# Point mutations in a minibinder against a Prevotellaceae YopX domain-containing protein

Target, a YopX domain-containing protein from Prevotellaceae: MDKLGYIPGDLVMTNGAPLGTEQDVVYRVTSSDPSKTLKLDDGTVMKGVVRLENLEGVEFGDKGYLFGDCCAWVKDIVPIPLTPAFLEKNGWKKEMYHDWRHYFPLERTLLYLSKGVDIDGAFTVCAGLSHIACISFVHQLQHLFFSLNINHEMEV

Starting minibinder, 64 residues: GSFHVELKSGQIEILEMGPADDPDVVEKAEEIAEIIRKDNPEYEVLIQKDEDDELWIIVRFPKN

This is the structural model for those sequences.
Amino acid sequence: MDKLGYIPGDLVMTNGAPLGTEQDVVYRVTSSDPSKTLKLDDGTVMKGVVRLENLEGVEFGDKGYLFGDCCAWVKDIVPIPLTPAFLEKNGWKKEMYHDWRHYFPLERTLLYLSKGVDIDGAFTVCAGLSHIACISFVHQLQHLFFSLNINHEMEV
Amino acid sequence: GSFHVELKSGQIEILEMGPADDPDVVEKAEEIAEIIRKDNPEYEVLIQKDEDDELWIIVRFPKN
């Protein structure tokens, strides 16, 4: 299906299928190669790989001692939903404006995130009164901040 | 511990081991593949290199 375009530093999960990973555990992307292919002996062609590492202070179980890092098909990567709780955990300040919640980062930038009180899913990326984009996942917010030269570690 | 793999129908899992011309990588791949085979006797575990001379472990349902 469509690729999400992962880059080093992205926070993601897996569906548990990639060897050495577990469901509901957060990993960091160390490399991504969407064009990497592996042709199996039966003619099957597998495409798109991502390398993952444990976060600092998180230990692999028995499986992790085997490899040092983990390799995954892109199809087995599960993006982490962006939530108000994640934003508040990472120091974003919430302000209410009519039926909208605005979330302002601690970093010096004109951008903020907006979400309607009854709207599920995506956040709107805003600058003043302008709506620039919609994002739904932590890694998309990370990409936005990389573009703004805001190099602040995020914690899930 | 064990290295149990749970595949759904049609799933193939892979693990990149390193350069295929490195004897230590080959030895490690053979060791890991055997651990996986022991813990997952219902699956086929293969060691295969790709076009970039990287060695992979592949875990899949057996053919036929």
């Amino acid at each position: 299906m469509d690729k999400l375009g992962y880059i080093p530093g992205d926070l993601v999960m897996t569906n548990g299928a990639p060897l050495g990973t577990e469901q509901d555990v957060v990993y960091r992307v160390t490399s991504s190669d969407p064009s990497k292919t592996l042709k199996l002996d039966d003619g099957t062609v597998m495409k798109g790989v991502v390398r993952l590492e444990n976060l600092e202070g998180v230990e692999f179980g028995d499986k992790g001692y085997l490899f040092g890092d983990c390799c995954a098909w892109v199809k087995d990567i599960v993006p982490i939903p962006l939530t108000p709780a994640f934003l508040e955990k990472n120091g974003w300040k919430k302000e209410m404006y009519h039926d909208w919640r605005h979330y302002f980062p601690l970093e010096r930038t004109l951008l903020y995130l907006s979400k309607g009180v009854d709207i599920d899913g995506a956040f709107t990326v805003c600058a003043g009164l302008s709506h620039i984009a919609c994002i739904s996942f932590v890694h998309q917010l990370q990409h936005l901040f990389f573009s703004l030269n805001i190099n602040h570690e995020m914690e899930v | 511990g064990s290295f149990h793999v749970e595949l759904k129908s049609g799933q193939i899992e892979i693990l990149e081991m390193g350069p295929a011309d490195d004897p230590d990588v080959v030895e490690k791949a053979e060791e890991i593949a055997e651990i996986i085979r022991k813990d997952n006797p219902e699956y086929e575990v293969l060691i295969q290199k790709d076009e970039d001379d990287e060695l992979w472990i592949i875990v899949r349902f057996p053919k036929n």

The site on the target combines nonpolar residues (Ala17, Leu19, Leu38, Leu40, Met46, Cys71 and Trp73) with charged ones (Lys36, Arg51, Asp41 and Asp42). The binder meets it mainly through three strands and their adjoining loops. Each mutant is built from the best design so far, called the working design, and compared with it. All structures and effects described here are computational predictions, with no experimental test behind them.

## Glu51Asn

Binder Glu51 lies in the loop between the second and third strands and has no stable contact with the target. With asparagine in its place, predicted affinity increases, and the mutant becomes the working design. Asn51 hydrogen-bonds to the backbone of target Ser35 and Thr37, rests against Lys36 and Thr37, and pairs its own backbone with that of Thr37. A short, neutral amide probably suits this exposed main chain better than a long carboxylate.

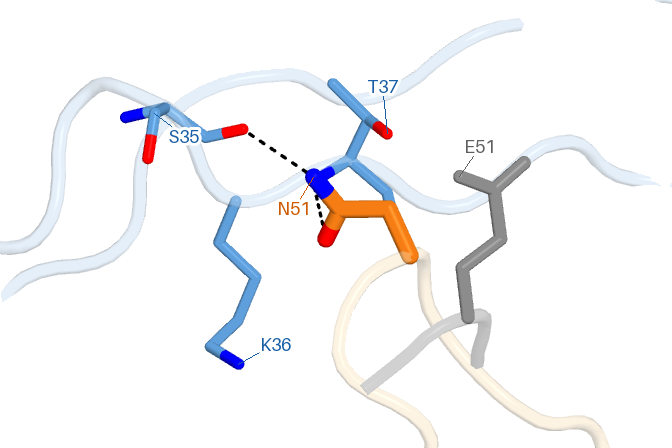
Glu51Asn beside target Ser35, Lys36 and Thr37, with the old side chain in gray, the new one in orange and target residues in blue. These views use one predicted model apiece and draw its polar contacts as dashes; the text goes by what most predictions agree on, which may be fewer bonds.

## Glu13Val

In the binder's first strand, Glu13 lies against target Leu19. Mutation to valine leaves computed binding essentially unchanged, so Glu13 stays. Valine touches the same leucine, and its more hydrophobic, branched side chain apparently offers no net advantage.

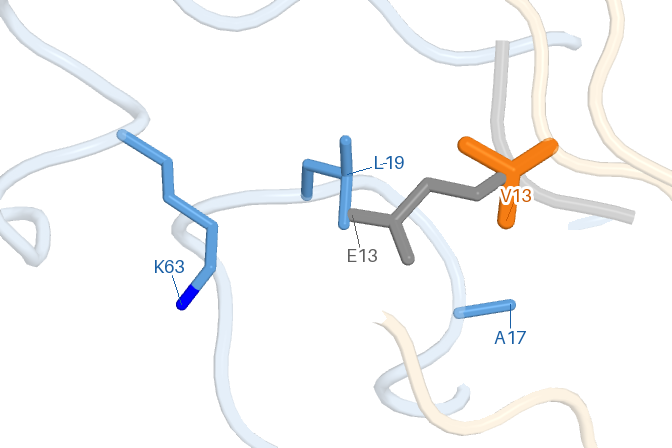
Glu13Val with target Ala17, Leu19 and Lys63.

## Gln11Glu

Binder loop residue Gln11 hydrogen-bonds to the backbone of target Asn15 and contacts Ala17. The glutamate mutant is about equal by the score and is not kept. Glu11 only grazes those residues, and binder Lys63 loses a salt bridge to target Asp42, which suggests that these contacts contribute little.

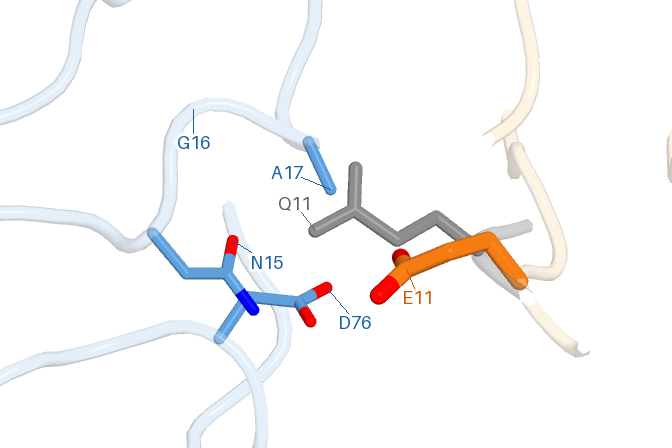
Gln11Glu near target Asn15, Gly16, Ala17 and Asp76.

## Glu16Val

Glu16, on the binder's first strand, forms a salt bridge with target Arg51. The calculation has no clear preference between it and valine, and the working design stands. Val16 trades the ion pair for packing against target Cys71, while several contacts shift elsewhere. The gains and losses may roughly cancel.

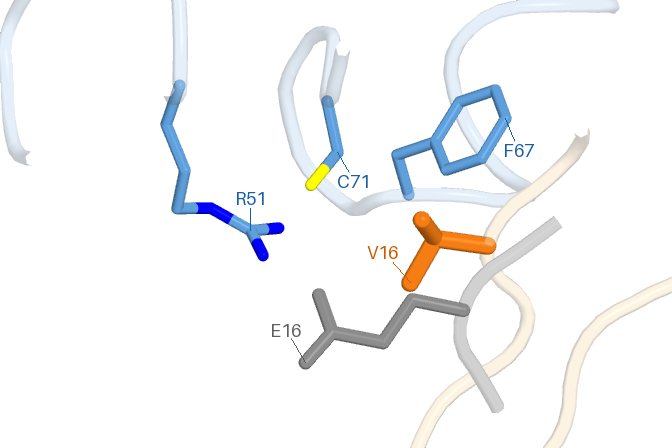
Glu16Val among target Arg51, Phe67 and Cys71.

## Arg60Tyr

From the binder's third strand, Arg60 makes a salt bridge to target Asp41. Tyrosine here is disfavored by the calculation, and arginine is retained. The mutant cannot be placed reliably, so its contacts are unknown. Removing a positive charge opposite an acidic target loop is a plausible cause.

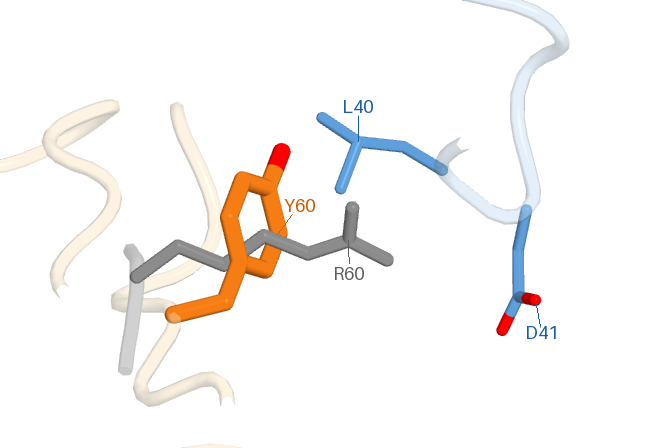
Arg60Tyr next to target Leu40 and Asp41.

## Ile14Thr

Ile14 in the binder's first strand contacts target Met46 and Trp73. Computed binding goes up with threonine, which joins Asn51 in the working design. Thr14 keeps only the Trp73 contact in this model. Elsewhere, binder Gln48 gains a hydrogen bond to the backbone of target Lys39, binder Glu44 no longer sits near the like charge of target Asp41, and binder Lys63 loses its bridge to target Asp42. A smaller, partly polar residue that still favors a strand may let the interface settle differently, though the local contacts alone do not explain the gain.

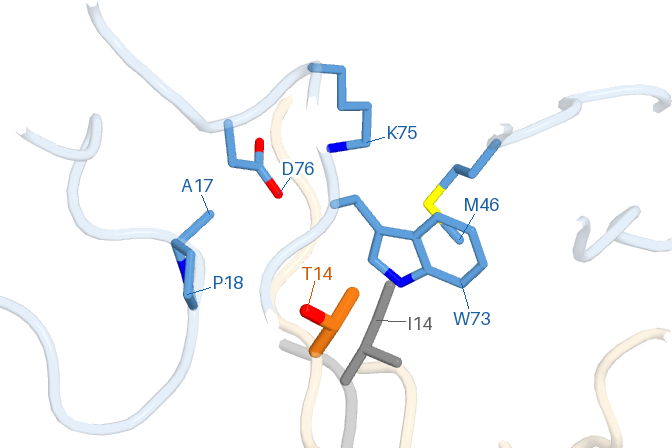
Ile14Thr surrounded by target Ala17, Pro18, Met46, Trp73, Lys75 and Asp76.

## Asp50Trp

Binder Asp50, on the second strand, lies against target Lys36 and forms a salt bridge with it. Predicted affinity decreases sharply on mutation to tryptophan, and the mutant is dropped. Its binding geometry is uncertain. The lost charge could be responsible, perhaps compounded by the bulk of the indole ring.

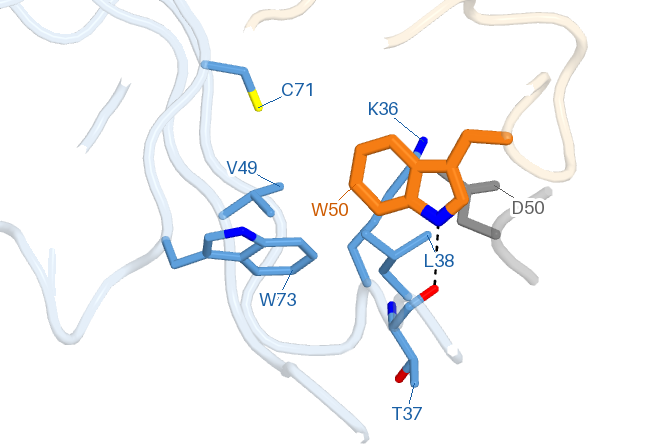
Asp50Trp with target Lys36, Thr37, Leu38, Val49, Cys71 and Trp73.

## Ile58Trp

Ile58 projects from the binder's third strand onto target Leu38 and Leu40. The tryptophan mutant is far inferior by the score, so isoleucine remains. Trp58 touches Leu40 but not Leu38, binder Phe3 loses contact with target Leu19, and binder Glu44 again approaches target Asp41. The large ring probably disturbs the fit beyond its own position.

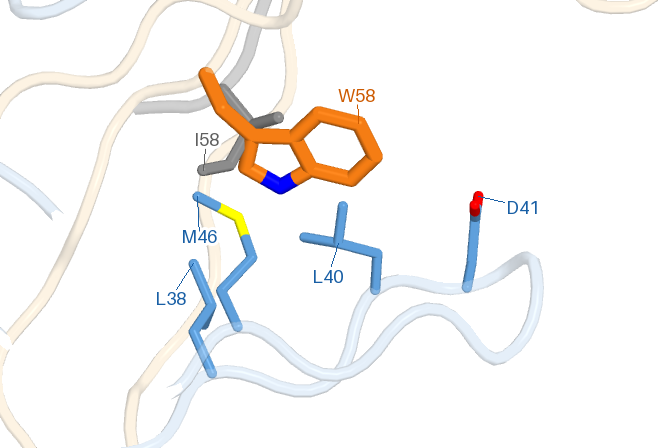
Ile58Trp facing target Leu38, Leu40, Asp41 and Met46.

## Asp50Ser

This mutation puts a small, polar serine in place of binder Asp50, the second-strand partner of target Lys36. Computed binding goes down steeply, and Asp50 is kept. The model gives no trustworthy arrangement for the mutant. Since both a small and a large neutral residue fare badly, loss of the carboxylate is a likelier explanation than crowding alone.

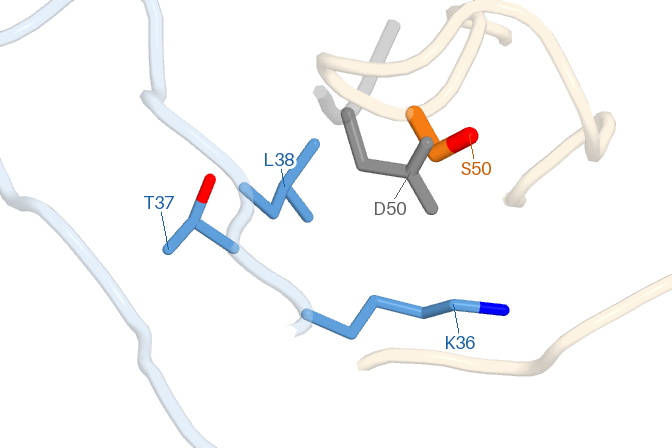
Asp50Ser beside target Lys36, Thr37 and Leu38.

## Arg60Val

In the current working design, binder Arg60 bridges to both target Asp41 and Asp42. Valine is strongly disfavored by the calculation and is not adopted. No dependable contacts can be assigned to it. Although valine generally suits strands, it shares tyrosine's lack of charge, supporting the inference that this acidic loop needs a cationic partner.

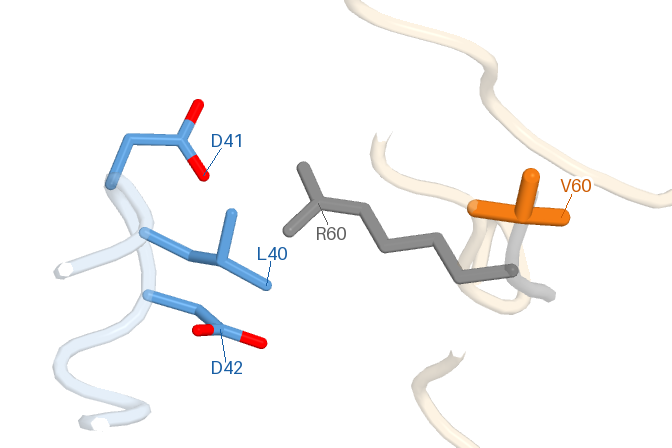
Arg60Val laid onto the earlier design's pose, with target Leu40, Asp41 and Asp42.

## Glu54Asp

Glu54, in the binder's third strand, makes only marginal contact with target Lys36. Shortening it to aspartate gives a mutant that is superior by the score and is carried forward. Asp54 forms a salt bridge with Lys36, and no other contacts change. The charge is the same, so the benefit presumably comes from how the shorter side chain fits beside the lysine.

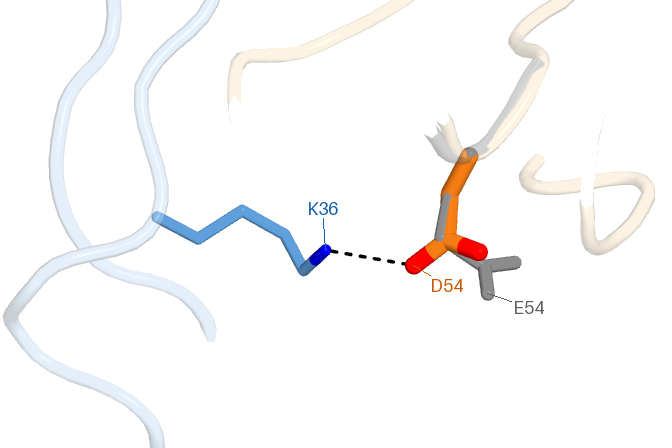
Glu54Asp and target Lys36.

## Asn51Glu

Binder Asn51 hydrogen-bonds to the target backbone at Ser35 and Thr37 and contacts Lys36 and Thr37. When the starting glutamate is restored, predicted affinity decreases, so Asn51 stays. Glu51 still touches Thr37 and gains a salt bridge to target Lys39, but the hydrogen bonds disappear. The ion pair appears to be worth less than the backbone interactions it replaces.

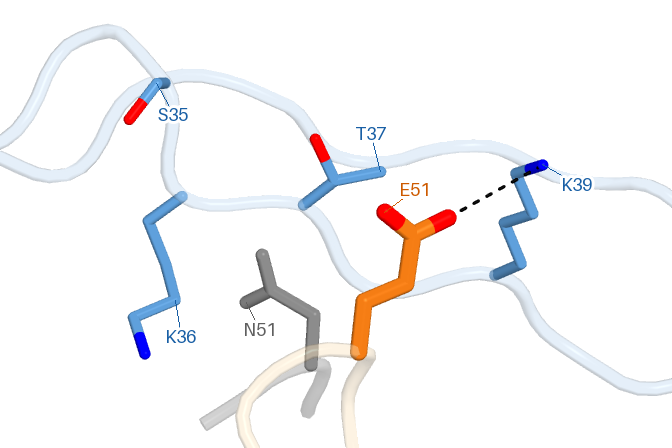
Asn51Glu alongside target Ser35, Lys36, Thr37 and Lys39.

## Ile58Trp in the Asp54 background

Tryptophan again replaces binder Ile58, which rests on target Leu38 and Leu40, now in a design containing Asp54. Computed binding goes down by a wide margin, and the working design is unchanged. This time Trp58 reaches both leucines as well as target Met46 and Trp73, while binder Thr14 loses a Met46 contact present in the working design. Touching more residues need not mean fitting better, and the ring may crowd its neighbors.

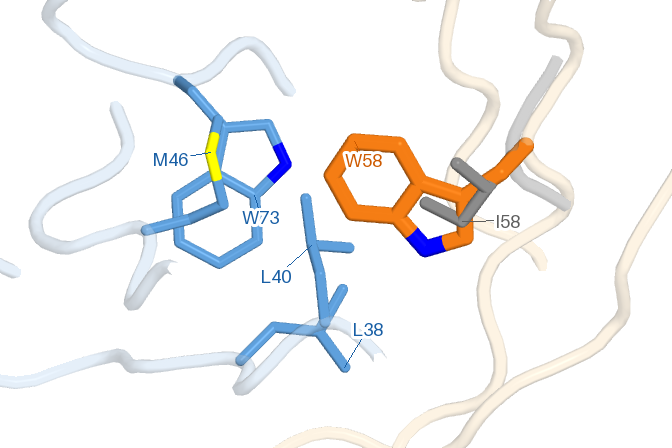
Ile58Trp amid target Leu38, Leu40, Met46 and Trp73.

## Glu13Ala

At this stage, Glu13 on the binder's first strand touches target Ala17 and Leu19. Alanine is favored by the calculation and enters the working design. Ala13 retains the Leu19 contact and binder Val5 gains one, while binder Lys63 loses a salt bridge to target Asp41. Valine also removes the charge, yet makes no difference in an earlier background, so small size may be what helps the binder close around Leu19.

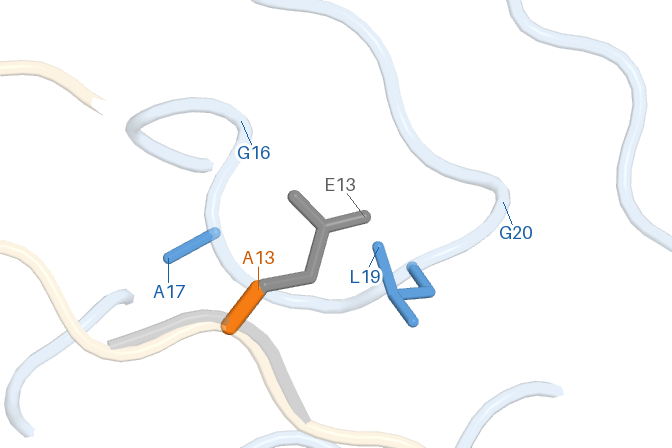
Glu13Ala near target Gly16, Ala17, Leu19 and Gly20.

## Asp54Asn

Binder Asp54, salt-bridged to target Lys36, is changed to its neutral amide counterpart. Predicted affinity holds about level, and aspartate is retained. Asn54 scarcely reaches the lysine, and several packing contacts shift elsewhere. This salt bridge therefore seems dispensable, and aspartate's advantage over glutamate may owe more to length than to ion pairing.

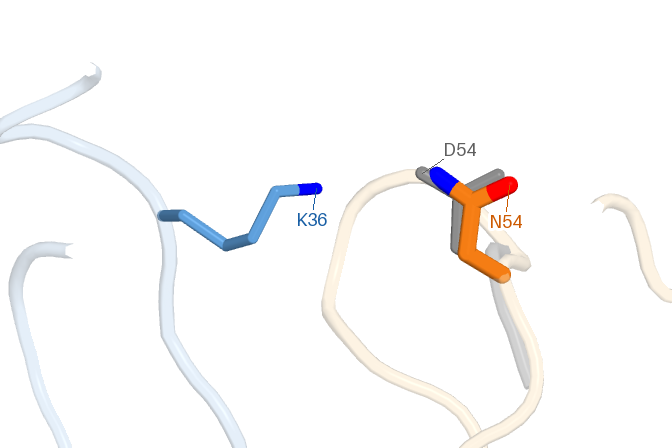
Asp54Asn and target Lys36.

## Lys8Leu

Lys8, in a binder loop, hydrogen-bonds to target Gln23. The leucine mutant is neither favored nor disfavored by the calculation and is set aside. Leu8 has no persistent target contact, implying that the hydrogen bond adds little, as is common for polar contacts that compete with water.

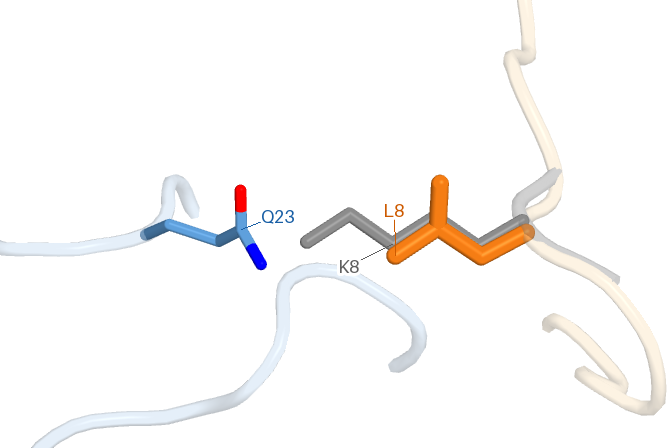
Lys8Leu with target Gln23.

## The final design and the target's preferences

Best design of the series: GSFHVELKSGQIATLEMGPADDPDVVEKAEEIAEIIRKDNPEYEVLIQKDNDDDLWIIVRFPKN

It carries Glu13Ala, Ile14Thr, Glu51Asn and Glu54Asp. It is far superior to the starting design by the score, and its interface is predicted with confidence.

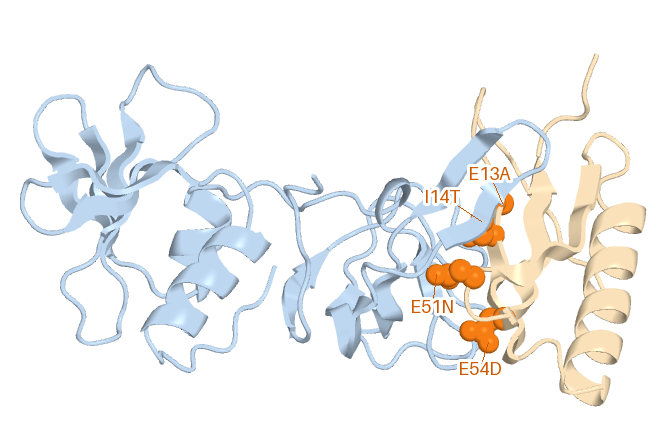
The whole final complex, with the target in pale blue, the binder in pale orange and side chains that differ from the start as orange spheres.

The predictions favor a binder with two charged anchors: an acid at position 50 facing target Lys36, and arginine at position 60 facing target Asp41 and Asp42. They also favor asparagine at binder position 51, where it hydrogen-bonds to the backbone of target Ser35 and Thr37, and a short polar side chain, aspartate or asparagine, at position 54.

Over the nonpolar surface, the calculation prefers modest side chains at the positions varied: binder Ala13 against target Leu19, Thr14 against target Met46 and Trp73, and Ile58 against target Leu40. Thr14 also pairs its backbone with target Ala17 and Leu19. Binder Trp56 covers target Leu38, Val49, Cys71 and Trp73, and binder Phe3, Val5 and Leu15 gather around target Leu19, although no mutant tests their importance.

Binder positions 8, 11 and 16 each tolerate the one substitution tried. For predicted affinity, the changes to avoid are removing the charge at position 50 or 60, giving up the backbone hydrogen bonds at 51 for a salt bridge, and placing a ring as large as tryptophan at 58.